The target is a DUF5348 domain-containing protein from Bacillaceae: MKNSEGNFDDMPVGEIISYEHFLYLLDTGREIEFYFNNKEYFIGHHKEGRVLWQKQIQLSDYYNGDNRILLDTFKIESVTLRELINKEHLKISTVF

The starting binder is a nanobody (VHH): EVQLVESGGGLVQTGDSLRLSCAASGSILSLYTNAWFRQAPGKQRELVARVDTEGRTIYADFAKVRFTISRDTAKQTVYLQMSSLRPEDTAVYYCAVRRFFSSYWGQGTQVTVSS

Folding the sequences together gives this model.
Amino acid sequence: MKNSEGNFDDMPVGEIISYEHFLYLLDTGREIEFYFNNKEYFIGHHKEGRVLWQKQIQLSDYYNGDNRILLDTFKIESVTLRELINKEHLKISTVF
Amino acid sequence: EVQLVESGGGLVQTGDSLRLSCAASGSILSLYTNAWFRQAPGKQRELVARVDTEGRTIYADFAKVRFTISRDTAKQTVYLQMSSLRPEDTAVYYCAVRRFFSSYWGQGTQVTVSS
């Protein structure tokens, strides 16, 4: 959801956000914690690229490319992040 | 394991300035994203400011003009310089760092701004 200045909210804590909003956070370099089915997940941003974690369990390879492709590639329970976002299954917990 | 200790909080008046400090154990701050969050009574914890490992900063809208995050890697300390303080800035301020799947939080320091 865009704020009063026509920009996406940089801190959508506790919100379910759109695909374009999620993509905006990734494109601006943010690290995102979110909930899915009462479990917490984390998309990190390191020099090796981005990677998806559930606690200390690595769920993806490092990916250092287009974030649209990242969202089509990273999966939770065999479902892509793009699909989970579009079905409003992810709730943002913390953004760094 | 990283331990974080905040200091510098207290009771101040509207318009005052205050600098918060967060001392980190070990020589590791340059490897982490460093952040300040705050939590006011009855509200959810919210980001105030963060600085990533490349030095890029992000501020919440309420902090963009009045607050500055910085760090001194030699002292392994993260700072939050707050100016033009208002009663709505009253909160417990937390220092946090994050790298990979791990995040660490301080115990918090209370800032109270009287009218």

The site centers on a group of target strands bearing E33, F42, T94 and the C-terminal F96, with R30 and K55 in nearby loops. The binder surrounds the target's F96 with T33, A35, F37, R50, A96 and R98, while its CDR3 also reaches E33, F42, K55 and Q56 of the target. Residues are numbered sequentially along each chain, not by an antibody scheme.

All structures and outcomes here are predictions from a structural model, and none has been verified by experiment. Each step makes one mutation in the parent sequence, meaning the best design so far.

## Step 1: F100→Y

The binder's F100, in CDR3, only grazes the target's F42, H46 and W53. With F100→Y, the binder is predicted to bind much as before, and the parent sequence stays.

Tyrosine rests against H46 and W53 and hydrogen-bonds to the target's E48, while the binder's W105 gains contact with the target's T94 and F96. The cost of taking the hydroxyl out of water may offset these gains.

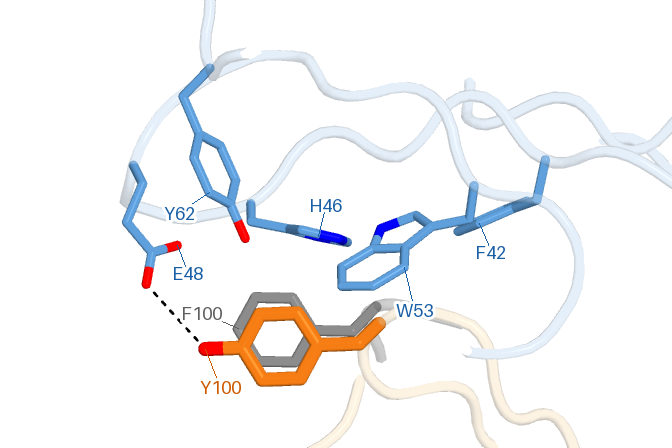
F100→Y beside the target's F42, H46, E48 and W53, with the old side chain gray, the new one orange and target residues blue. Throughout, dashed lines are the polar contacts of just the one model drawn; only those that persist from model to model count as bonds in the text.

## Step 2: R99→Y

The binder's R99, also in CDR3, has no lasting contact with the target. Carrying R99→Y, the binder is expected to attach with about equal firmness, so the mutation is dropped.

Tyrosine finds no partner either, although the binder's Q44 now meets the target's V13. This position probably lies outside the interface.

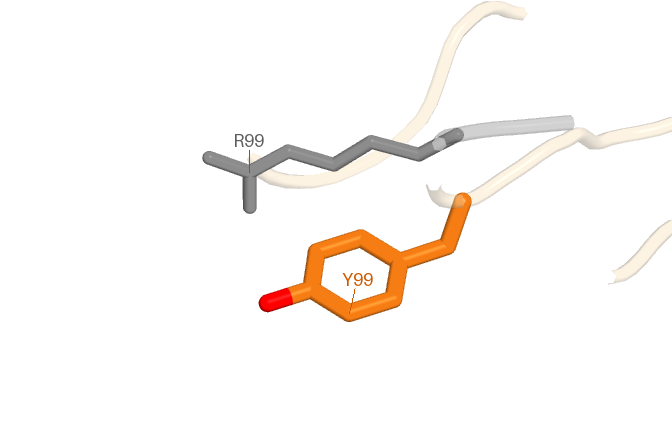
R99→Y, with no target residue close enough to draw.

## Step 3: I58→V

In CDR2, the binder's I58 lies against the target's R30. The I58→V variant is a weaker predicted binder than the parent sequence and is set aside.

The model cannot place this variant with confidence. Valine keeps isoleucine's branching but is one carbon shorter, and may fall short of the arginine.

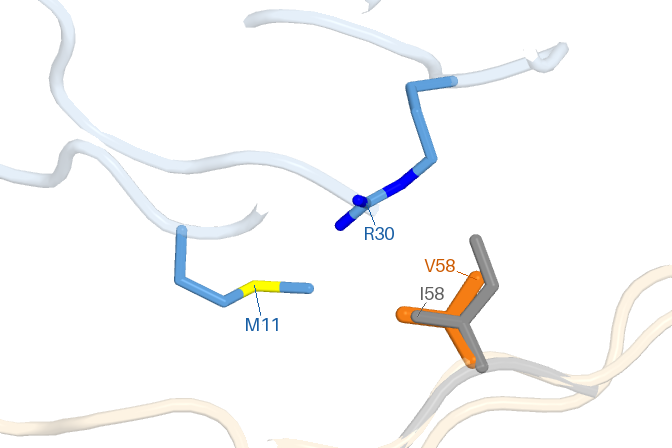
I58→V laid onto the earlier design's pose, with the target's M11 and R30.

## Step 4: R56→G

The binder's R56, in CDR2, makes no consistent target contact. In the model, the R56→G mutant looks like a wash, and the parent sequence stands.

Glycine touches nothing on the target, though the binder's W105 picks up the target's F96. In this parent sequence, the arginine appears dispensable.

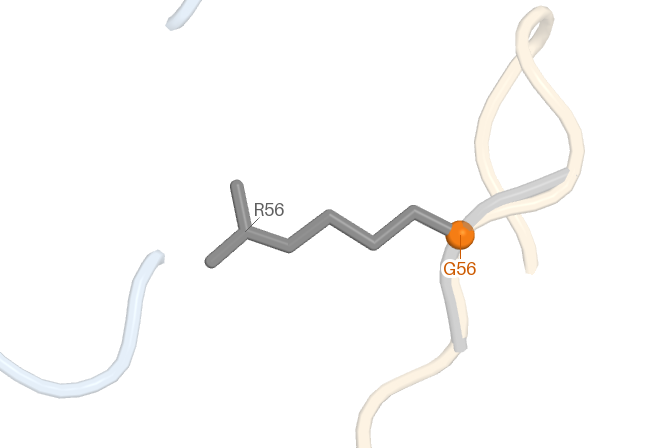
R56→G, with the old binder laid onto the new pose and no target residue near enough to draw.

## Step 5: R98→Q

The binder's R98, in CDR3, forms a salt bridge with the target's E33 and lies against its F42 and F96. Predicted binding after R98→Q is far weaker, and arginine is retained.

No reliable pose emerges. Glutamine is shorter and neutral, so it probably gives up both the charge pairing and the flat guanidinium surface that suits aromatic neighbors.

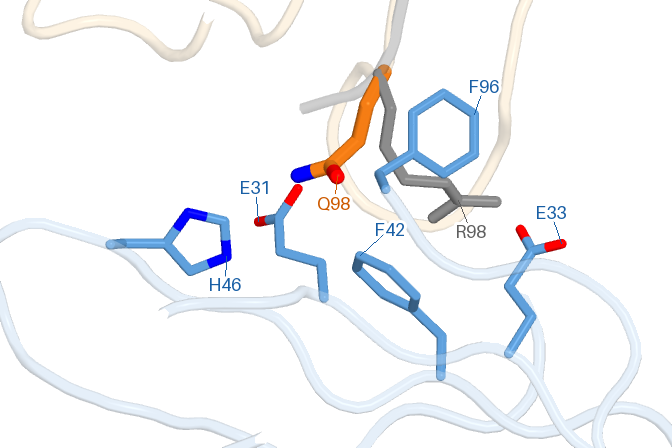
R98→Q laid onto the earlier design's pose, with the target's E33, F42 and F96.

## Step 6: R50→D

The binder's R50, in CDR2, touches the target's F96 but sits close to the like charge of the target's R30. With R50→D, the model suggests that the binder may well bind less avidly, so the mutation is discarded.

The variant's placement is uncertain. Reversing the charge might seem to suit R30, but a short, strongly hydrated carboxylate is probably a poor neighbor for the F96 ring.

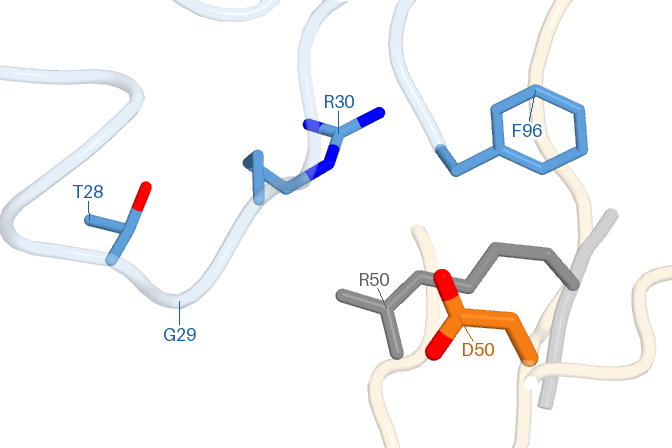
R50→D near the target's G29, R30 and F96.

## Step 7: R50→L

The same binder arginine, between the target's R30 and F96, now becomes leucine. Carrying R50→L, the binder is predicted to attach more firmly, and this variant becomes the parent sequence.

Leucine only brushes R30 and F96, so extra packing hardly explains the gain. More likely it removes the repulsion without putting another charge beside the ring, as aspartate does.

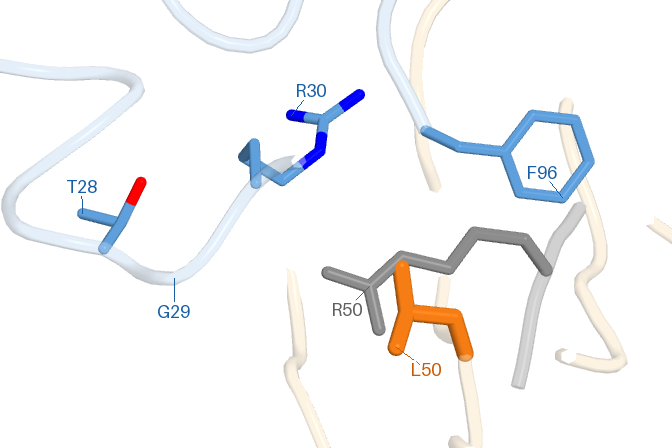
R50→L near the target's G29, R30 and F96.

## Step 8: I58→L

In the new parent sequence, the binder's I58 rests on the target's G29 and R30. The I58→L variant is computed to be a much weaker binder and is not kept.

The model finds no dependable pose. Leucine matches isoleucine in size but branches farther from the backbone. Taken with the valine result, this suggests that both length and shape matter.

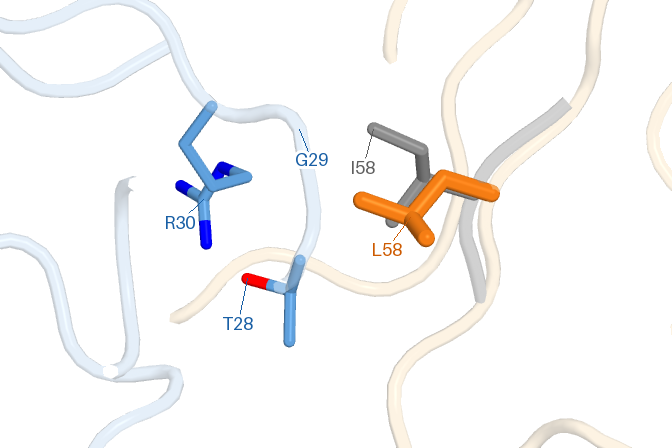
I58→L laid onto the earlier design's pose, with the target's T28, G29 and R30.

## Step 9: F101→Y

The binder's F101, in CDR3, nestles against the target's E33, Y41, F42 and K55. By prediction, the F101→Y mutant looks like a step backward, and phenylalanine stays.

Tyrosine lies instead against the target's W53, K55 and Q56. The binder's L50 gains the target's F96 as T33 loses it, and the binder's Q44 and R45 lose their respective holds on the target's D10 and M11. The hydroxyl may fit poorly in the original niche, shifting the whole binder.

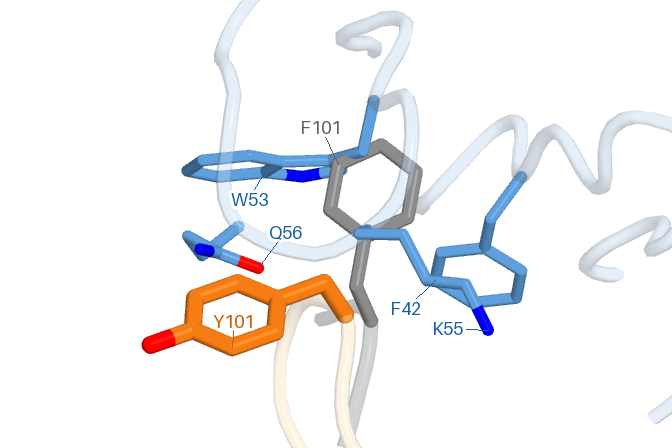
F101→Y, with the old binder laid onto the new pose, beside the target's F42, W53, K55 and Q56.

## Step 10: I28→P

The binder's I28, in CDR1, has no steady partner on the target. Modelled binding after I28→P is stronger, and the mutation joins R50→L in the parent sequence.

Proline does not engage the target either. Elsewhere, the binder's L50, R56 and F101 gain contact with the target's F96, H45 and Q54, respectively, while the binder's T33 loses F96. Proline restricts the backbone, so it may act indirectly by steadying CDR1, though the contacts cannot establish this.

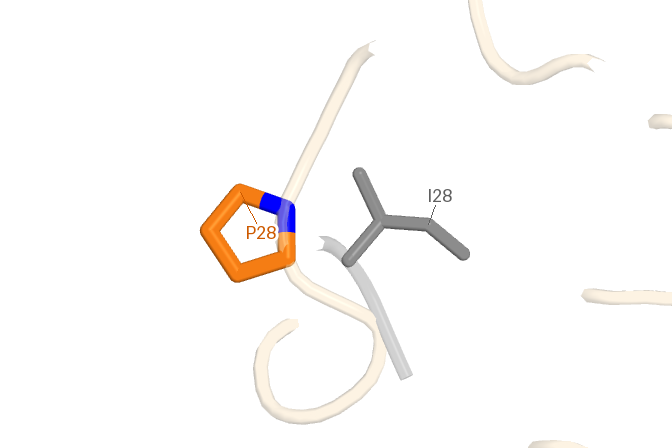
I28→P, with no target residue within drawing range.

## Step 11: R56→N

The binder's R56 now lies against the target's H45 and hydrogen-bonds to its side chain and backbone. With R56→N, the binder is expected to bind far less avidly, and the parent sequence is unchanged.

Asparagine makes no lasting contact, presumably being too short. The binder's L50, I58 and F100 also lose the target's F96, R30 and F42, respectively, despite new packing by the binder's T33 and R98. An arginine that seems dispensable in step 4 apparently matters once it has a partner.

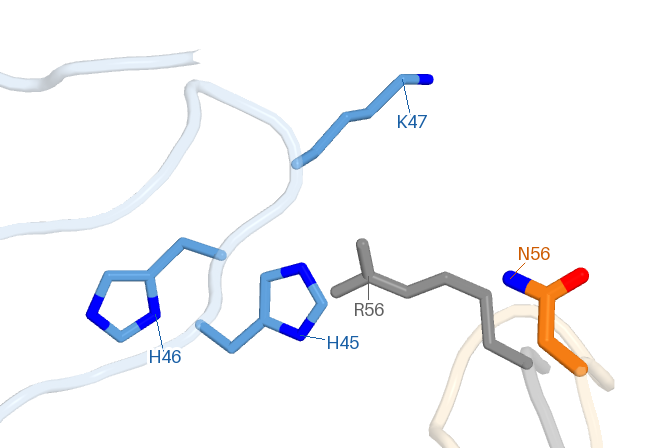
R56→N near the target's H45, H46 and K47.

## Step 12: F100→Y

The binder's F100 is now well seated on the target's F42, H46 and W53. Carrying F100→Y, the binder is predicted to attach much less firmly, so the mutation is dropped.

Tyrosine keeps only H46, and the binder's R56 trades its backbone hydrogen bond from the target's H45 to G29. The loosely held ring of step 1 tolerates a hydroxyl, but this snugger setting may leave no room for one.

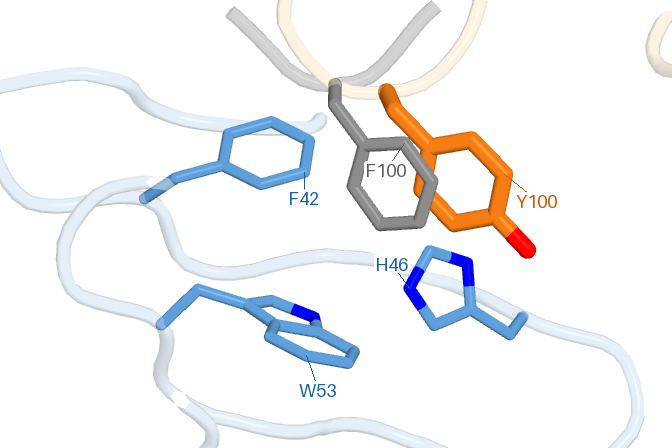
F100→Y beside the target's F42, H46 and W53.

## Step 13: F101→Y

The binder's F101 now fills a niche lined by the target's E33, E40, Y41, F42, W53, Q54 and K55. The F101→Y variant is a far weaker predicted binder than the parent sequence and is set aside.

Tyrosine still touches E33, F42 and K55, and hydrogen-bonds to the backbone of W53 and K55. However, the binder's L50 and S103 leave the target's F96, and its L47 loses a backbone hydrogen bond with the target's D9. As in step 9, accommodating the hydroxyl seems to disturb distant contacts.

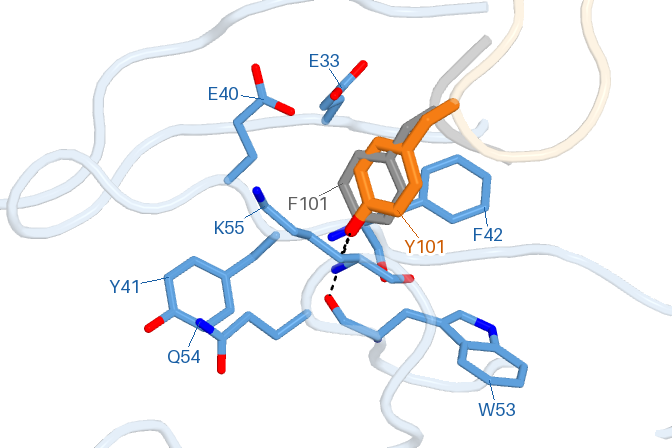
F101→Y among the target's E33, Y41, F42, W53 and K55.

## Step 14: T33→L

The binder's T33, in CDR1, just skims the target's E31 and F96. The T33→L mutant looks like a wash in the prediction and is not carried forward.

Leucine does settle against F96. That ring is already well surrounded, which may be why another nonpolar neighbor adds so little.

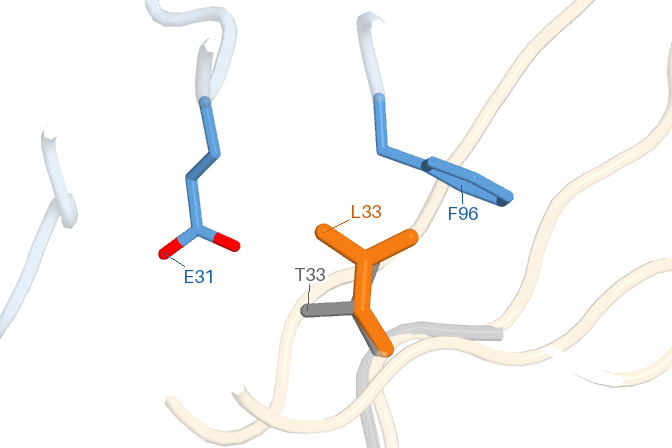
T33→L beside the target's E31 and F96.

## Step 15: L50→R

The binder's L50 rests on the target's F96, and this mutation restores the original arginine. Computed binding after L50→R is far weaker, so leucine remains.

Arginine hydrogen-bonds to the backbone of F96, but the binder's R56 loses its entire hold on the target's H45. Together with steps 6 and 7, this suggests that a nonpolar side chain suits the position better than either charge.

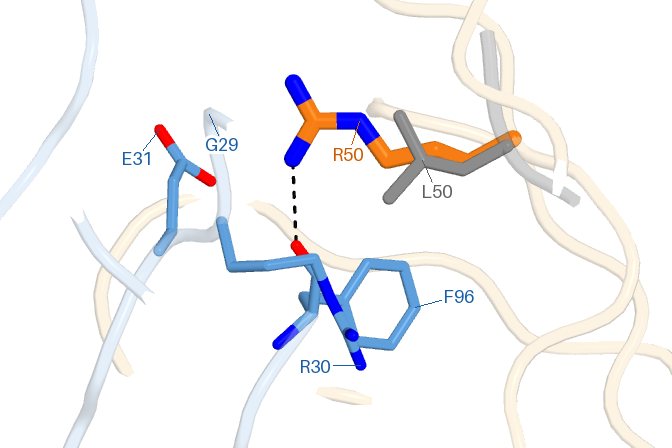
L50→R near the target's R30, E31 and F96.

## Step 16: I58→Q

The binder's I58 still lies against the target's G29 and R30. With I58→Q, the model indicates that the binder may well bind far less avidly, and isoleucine is retained.

Glutamine touches the target's T28 instead, and the binder's R56 again loses the target's H45. The binder's T33 and R98 gain packing on the target's F96 and E33, respectively, without making up the loss. Like valine and leucine, glutamine apparently cannot reproduce isoleucine's fit.

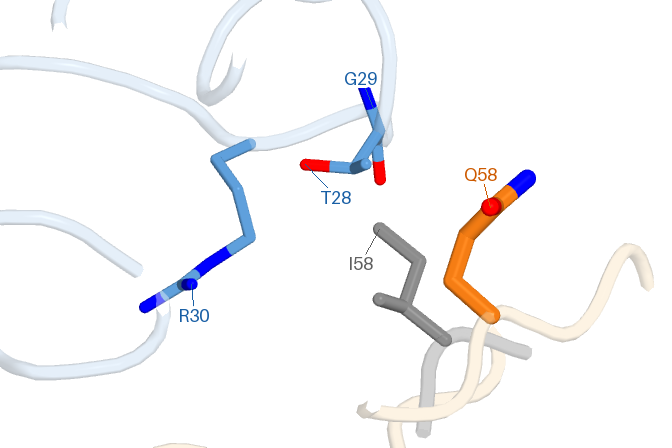
I58→Q near the target's T28, G29 and R30.

## The resulting design

The best design carries I28→P and R50→L: EVQLVESGGGLVQTGDSLRLSCAASGSPLSLYTNAWFRQAPGKQRELVALVDTEGRTIYADFAKVRFTISRDTAKQTVYLQMSSLRPEDTAVYYCAVRRFFSSYWGQGTQVTVSS

It is predicted to bind far better than the starting nanobody, with moderate confidence in the modelled interface.

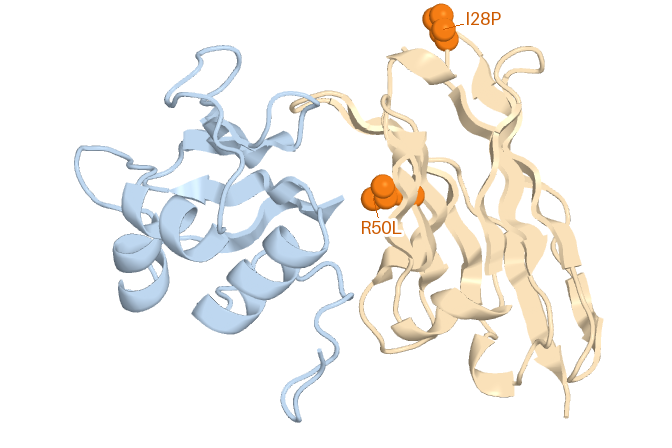
The whole final complex, with the target pale blue, the binder pale orange and the side chains that differ from the start as orange spheres.

## What the target wants

The predictions favor a largely nonpolar cradle for the target's F96, built from the binder's A35, F37, L50, A96, S103 and W105. Beside it, they favor arginine at binder position 98, which pairs with the target's E33 and hydrogen-bonds to its T94. Phenylalanines at binder positions 100 and 101 cover the target's aromatic patch around F42 and W53.

In CDR2, the model prefers leucine at position 50, isoleucine at 58 against the target's G29 and R30, and arginine at 56 once it can reach the target's H45. Proline at binder position 28 appears to help from outside the interface. The binder's framework residues R45 and L47 add backbone hydrogen bonds to the target's M11 and D9, although no step mutates them.

The predictions argue against either charge at binder position 50, shorter neutral replacements for an engaged R56 or R98, even close substitutes for I58, and hydroxyls on the two CDR3 rings once they are tightly seated. Leucine at binder position 33 and tyrosine at 99 are tolerated but bring no predicted gain.